The target is Dynein light chain 1, cytoplasmic.

Target sequence: MAVIKAVDMSEKMQQEAIHAAVQAMEKFTIEKDIAAFIKREFDKKFSPTWHCIVGRNFGSFVTHESRHFIYFYLGTVAFLLFKSG

Starting nanobody, numbered sequentially along the chain: EVQLLESGGGEVQPGGSLRLSCAASGFTISDYIMSWYRQAPGKQREWVSHILSNGLIGYAESVKGRFTISRDNAKNTLYLQMSSLRAEDTAVYYCARGEIEGLRLRTVWGQGTLVTVKP

This is the structural model for those sequences.
Amino acid sequence: MAVIKAVDMSEKMQQEAIHAAVQAMEKFTIEKDIAAFIKREFDKKFSPTWHCIVGRNFGSFVTHESRHFIYFYLGTVAFLLFKSG
Amino acid sequence: EVQLLESGGGEVQPGGSLRLSCAASGFTISDYIMSWYRQAPGKQREWVSHILSNGLIGYAESVKGRFTISRDNAKNTLYLQMSSLRAEDTAVYYCARGEIEGLRLRTVWGQGTLVTVKP
Repeated sequence: MAVIKAVDMSEKMQQEAIHAAVQAMEKFTIEKDIAAFIKREFDKKFSPTWHCIVGRNFGSFVTHESRHFIYFYLGTVAFLLFKSG
Repeated sequence: EVQLLESGGGEVQPGGSLRLSCAASGFTISDYIMSWYRQAPGKQREWVSHILSNGLIGYAESVKGRFTISRDNAKNTLYLQMSSLRAEDTAVYYCARGEIEGLRLRTVWGQGTLVTVKP
């Protein structure tokens, strides 16, 4: 169900990321809306500026602040969440 | 035929402890997201804790260090051990099964069990 593929993030923050993603999928069914929800939650809880990408088949390469990056799956859906800027 | 039956609610003094149980039937709990939610009078239902199929556990900040979620796969039962209870923990507690289908989270709810923390 949940699989972390790459991470540079505290365990507490990883748990928050997965929780935010589950909550987003409870509320929304469109990738953009799911990503927006997660980004806004993280900006509130852990200060701006976070970026979130949600989808099923994408490549990515980003520059992120140390200790502020996670890439994980829930089912077949990938979530990229990181802080930069 | 999917059923979730919560039990273990009741009245307790501040600082006290209760253990909630959720007996599941019609499915295997270890295959799903299993969660506890609560709804206080006049408030929206809020997430309390979850355990994912891979065993990853999460807690709402308001209950961290006081509540412990667990499951017994042999009994197909989800638990919430509550300790150091406070007046603000008074709510109906719901067991929930979550299943991710594409971009949707499909949820099945139990009927709830009332926890009252008396002053």

All structures and outcomes here are computed predictions, untested by experiment.

The first step, Y32W/I100V/R104E, is predicted to bind far worse than the starting design, which remains the reference. In the binder's CDR3, I100 had nestled against target M1, M25 and L74, and R104 against target T29, while Y32 in CDR1 only grazed target M1. The variant has no reliable pose. Valine may underfill the hydrophobic patch, and glutamate may be repelled by target E26.

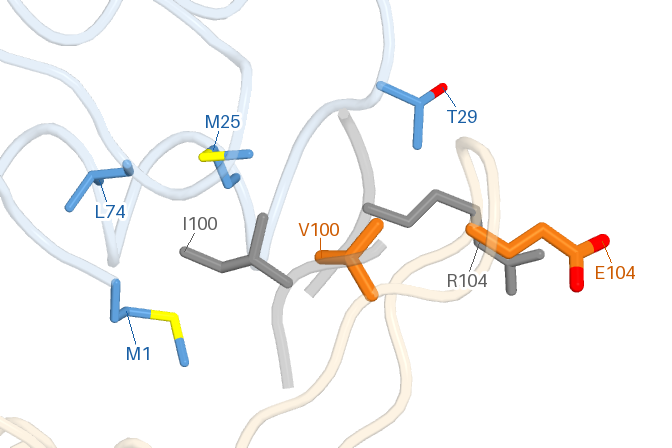
I100V and R104E overlaid on the earlier pose near target M1, M25, T29 and L74, with old side chains gray, new ones orange and target residues blue. Here and below, any dashes link polar atoms that lie close in one sampled model; some don't hold up in repeat predictions, and the text doesn't count them.

G58V/L103N/R104K brings a large predicted gain and becomes the reference. In CDR2, V58 reaches target Q15 and I18, where glycine had no side chain to offer. In CDR3, N103 trades leucine's contacts with target E31, I34 and V77 for hydrogen bonds to target R56 and the T29 backbone, and K104 bonds to the backbone of target E26. Binder H50 and Y59 also gain hydrogen bonds, to target H19 and Q15 respectively. This step alone cannot show which edit matters most.

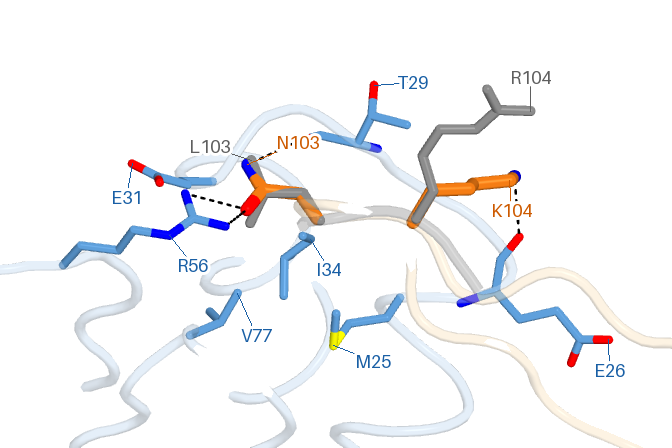
L103N and R104K beside target E26, T29, I34, R56 and V77.

V58S/G102D is predicted to impair binding and is dropped. The small, polar S58 only brushes target Q15 and H19, and binder H50 loses its hydrogen bond to H19. In CDR3, D102 gains a backbone hydrogen bond to target R56. Losing valine's nonpolar contact with target I18 plausibly outweighs that addition.

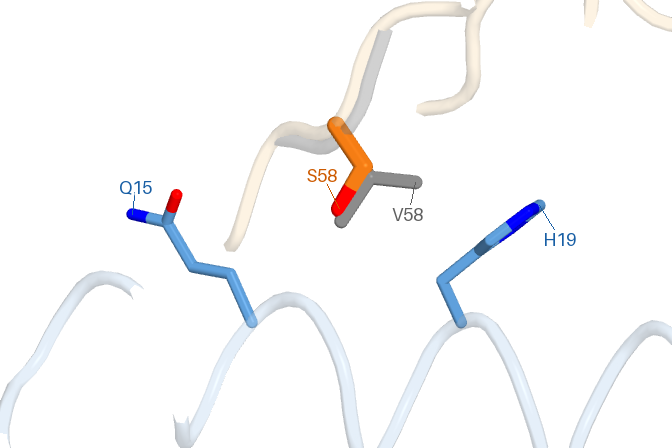
V58S near target Q15 and H19, with the old binder overlaid on the new pose.

With N54V/K104P/T107H, predicted binding is sharply reduced. In the reference, binder N54 hydrogen-bonds to the backbone of target A2, K104 to the backbone of target E26, and T107 to E26 as well. Valine and proline lack polar side chains, and proline also constrains the loop. Any of the edits could be responsible, since the variant cannot be placed with confidence.

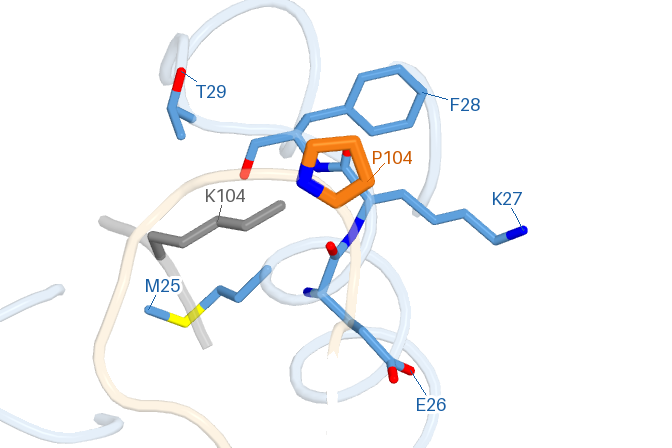
K104P overlaid on the earlier pose, alongside target M25 through T29.

N54Y/N103D gives a large predicted loss, with no dependable pose. Tyrosine may be too bulky where CDR2's N54 meets target M1 and A2. Aspartate at binder 103 might suit target R56, but it lacks the amide hydrogen that asparagine can donate to the target T29 backbone, and it brings negative charge near target E31.

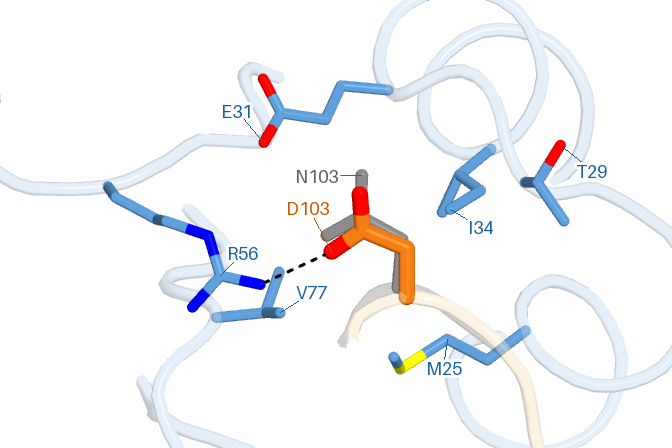
N103D among target T29, E31, I34 and R56.

S53T/N103L/K104R leaves predicted binding essentially unchanged, so the reference stays. T53 in CDR2 skims target M1, as serine did. The other edits restore the starting residues, exchanging hydrogen bonds for L103's fit against target T29, E31, I34 and V77 and R104's contact with T29. This patch seems to accept either chemistry, which points to V58 as the main source of the earlier gain.

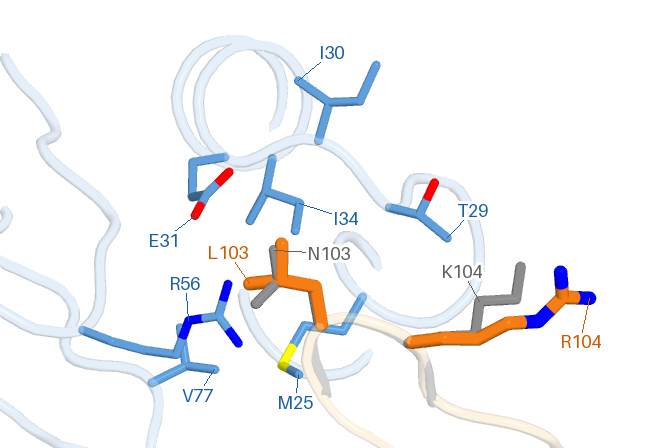
N103L and K104R with target T29, E31, I34, R56 and V77.

I57T/N103L/T107D is predicted to bind much worse, and its pose is uncertain. L103 has just been tolerated, and I57 in CDR2 had only a glancing contact with target Q15. Suspicion therefore falls on T107D, which replaces a hydrogen-bond partner of target E26 with a like charge, although an effect of T57 on loop shape cannot be excluded.

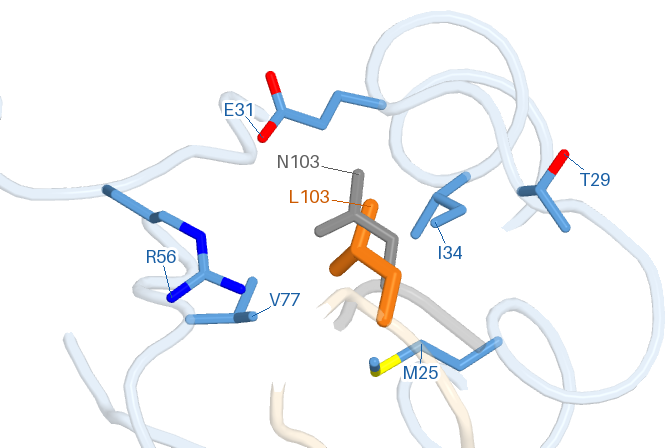
N103L near target M25, T29, I34 and V77.

N54Y/N103Y is predicted to impair binding severely. Both binder asparagines had hydrogen-bonded to the target's backbone, at A2 and T29, and large aromatic rings may not fit at such close range. No trustworthy pose emerges. Both variants carrying N54Y fare badly, but neither tests it alone.

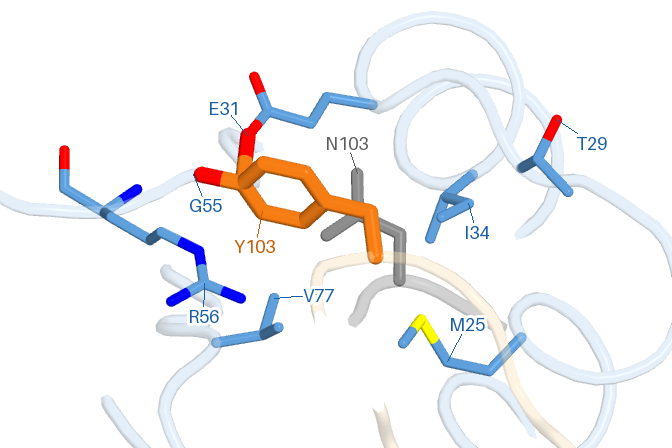
N103Y amid target T29, E31, I34, G55 and R56.

H50Y/N103L is a predicted loss. Y50 in CDR2 keeps a hydrogen bond to target H19 and extends to target V22, while framework W47 gives up contact with target Q15 and bonds to H19. L103 sits as it did before. The contacts do not clearly explain the loss, though the earlier tolerance of leucine makes the larger ring at 50 the likelier cause.

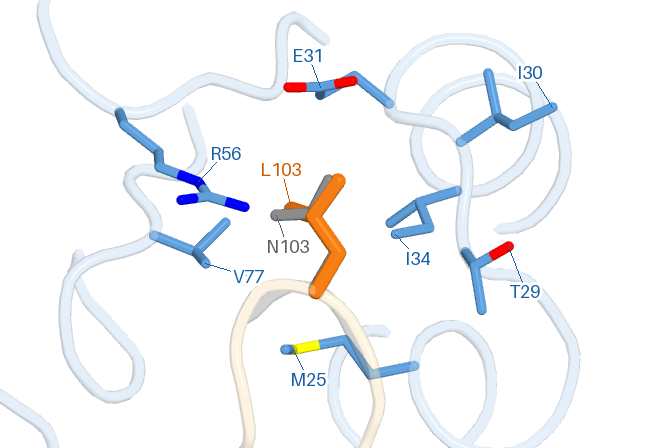
N103L facing target T29, I30, E31, I34 and V77.

Predicted binding falls steeply with K104W/L105Q/T107M, leaving no credible pose. Binder L105 had lain against target V22, M25 and E26, with a backbone-to-backbone hydrogen bond to M25. Glutamine probably suits that largely nonpolar surface poorly, and the flanking edits remove the side chains that hydrogen-bonded to target E26.

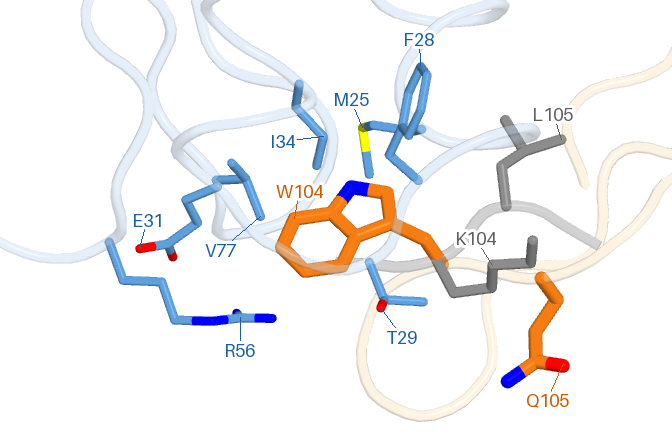
K104W and L105Q with target M25, F28, T29 and E31.

Y32H/S53P/L105I is predicted to improve binding and becomes the reference. I105 retains leucine's contacts with target V22, M25 and E26, including the backbone bond, while binder H32 and P53 make no lasting contact with the target. The contacts thus leave the gain unexplained. Branched isoleucine may fit more snugly, or proline may steady CDR2.

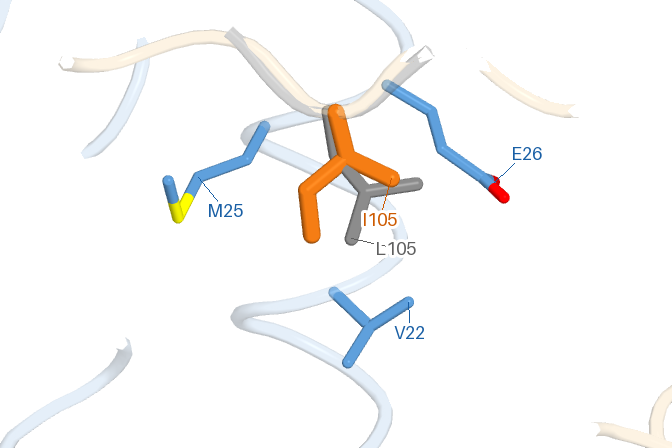
L105I against target V22, M25 and E26.

I33R/Y59F/N103P produces a large predicted loss, and no pose can be trusted. In CDR1, arginine puts a long, charged side chain where I33 lightly met hydrophobic target V22. Proline cannot reproduce N103's hydrogen bonds to target T29 and R56 and may bend CDR3. Binder Y59 bonds to target Q15 through its backbone, which phenylalanine could in principle preserve.

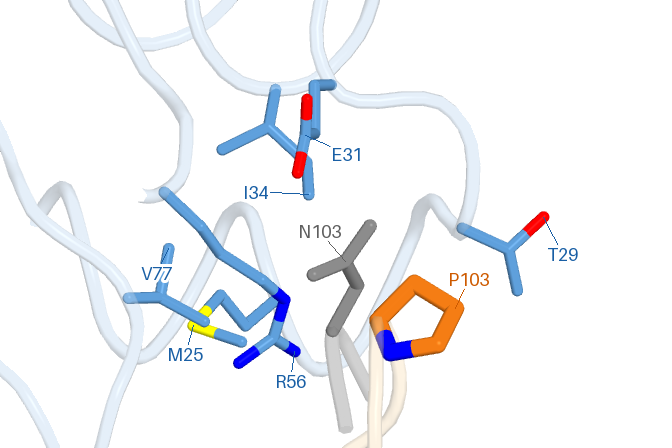
N103P near target T29, E31 and R56.

I33V/L52D/I105P is predicted to bind far worse and has no settled pose. Proline lacks a backbone amide hydrogen, so it may break the main-chain pairing between binder 105 and target M25. In CDR2, aspartate places a charge where L52 covered the methyl group of target A2. V33 shortens a side chain that already scarcely reached target V22.

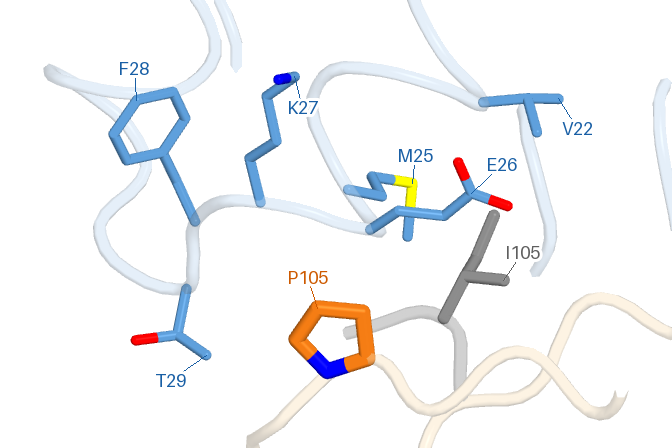
I105P overlaid on the earlier pose, by target V22, M25, E26 and T29.

V58G/N103L/I105L, which restores starting residues, greatly reduces predicted binding. Glycine abandons target Q15 and I18, and the hydrogen bonds from binder H50 to target H19 and binder Y59 to target Q15 disappear. L105 loses target V22 and the backbone bond to M25, while L103 resumes its usual contacts. Together with the serine variant, this suggests that V58 helps seat CDR2 against the target helix.

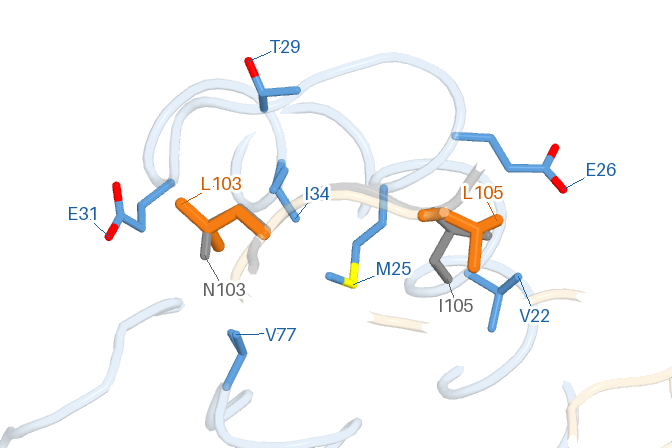
N103L and I105L with target V22, M25, E26, T29 and I34.

P53T/E99R yields a predicted gain and is carried forward as the reference. T53 only grazes target M1, and position 99 in CDR3 has no persistent target contact before or after. Binder N54 and K104 even lose some contact, with target M1 and T29 respectively. The cause may be indirect, such as loop shape or a more favorable charge near target E26 and E31.

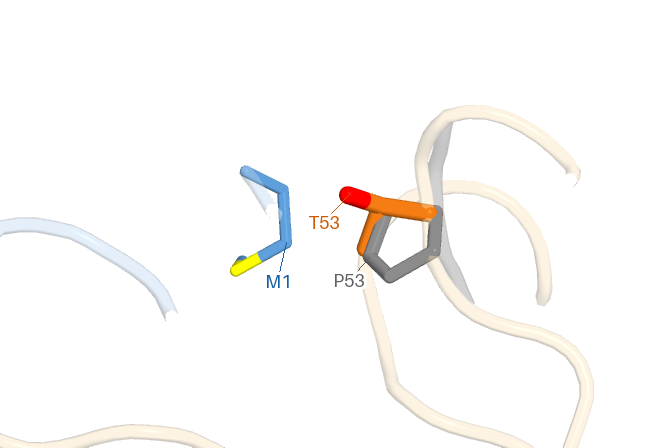
P53T beside target M1.

L56I/N103L/K104R is predicted to bind worse. I56 in CDR2 settles against target A2, where leucine had lightly touched A2, I4 and I18. The CDR3 edits again surrender hydrogen bonds to target E26, T29 and R56, and framework K64 loses contact with target Q15. Since the same CDR3 pair was tolerated earlier, the cost may come from I56 or from the changed background.

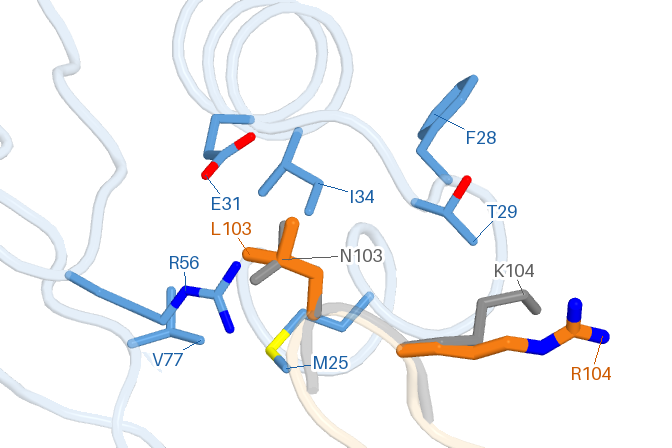
N103L and K104R near target F28, T29, E31, R56 and V77.

Y59F/I100P causes a large predicted loss. F59 keeps the backbone hydrogen bond to target Q15, although binder K64 slips away from that residue. P100 loses isoleucine's hydrophobic contact with target L74 and may also distort CDR3, making it the more probable cause.

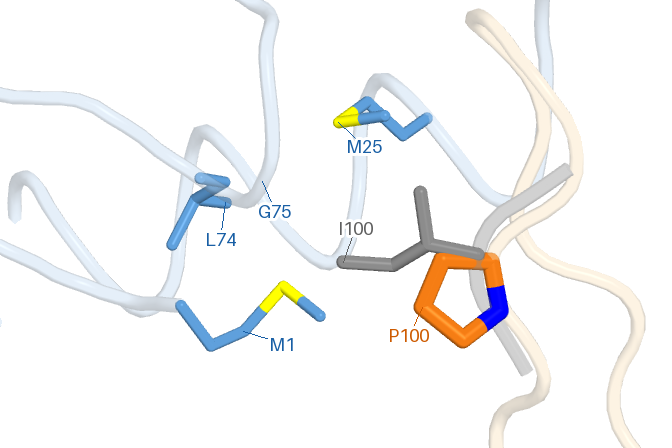
I100P with target M1, M25, L74 and G75.

With L52I/Y59I/I105L, predicted binding is reduced and the reference holds. I52 still meets target A2, and I59 keeps the backbone bond to target Q15. However, L105 no longer rests on target V22, and binder K64 again leaves Q15. This fits a preference for isoleucine at 105, without separating it from the other edits.

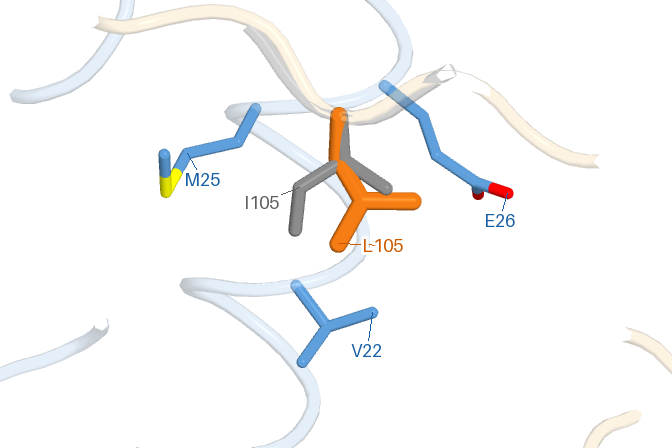
I105L alongside target V22, M25 and E26.

The best design overall carries Y32H/S53T/G58V/E99R/L103N/R104K/L105I. It has a confidently modelled interface and is predicted to bind far better than the start.

Its sequence: EVQLLESGGGEVQPGGSLRLSCAASGFTISDHIMSWYRQAPGKQREWVSHILTNGLIVYAESVKGRFTISRDNAKNTLYLQMSSLRAEDTAVYYCARGRIEGNKIRTVWGQGTLVTVKP

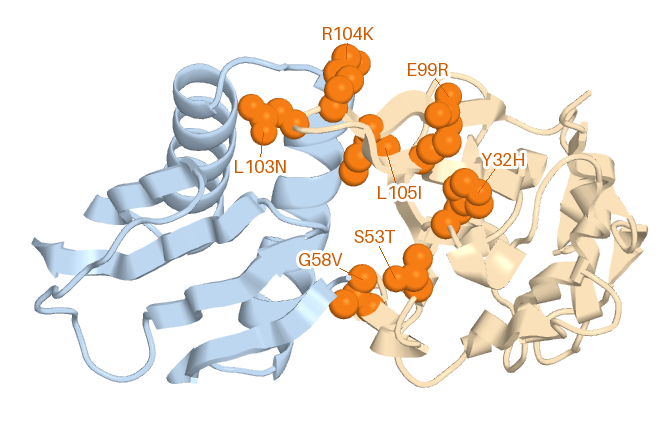
The whole final complex, with the target pale blue, the binder pale orange and side chains that differ from the start as orange spheres.

The predictions favor a binder that holds the target helix from Q15 to E26 with compact hydrophobic side chains: valine at binder 58 against target Q15 and I18, and isoleucine at 105 against target V22 and M25, with its backbone free to pair with M25. Binder I100 covers target L74, L52 covers target A2, and W47 lies on target H19.

Around these, they favor hydrogen bonds from binder H50 to target H19, N54 to the target A2 backbone, the Y59 backbone to target Q15, and K104 and T107 to target E26. Binder 103 can bridge target T29 and R56 as asparagine, though leucine is tolerated in one setting. Binder H32, T53 and R99 accompany predicted gains without a clear interface role.

The changes to avoid, all inferred from combined edits, are proline at binder 100 or 103 to 105, tyrosine at 50, 54 or 103, acidic residues at 104 or 107, glycine or serine at 58, and polar or charged replacements for the hydrophobic contacts.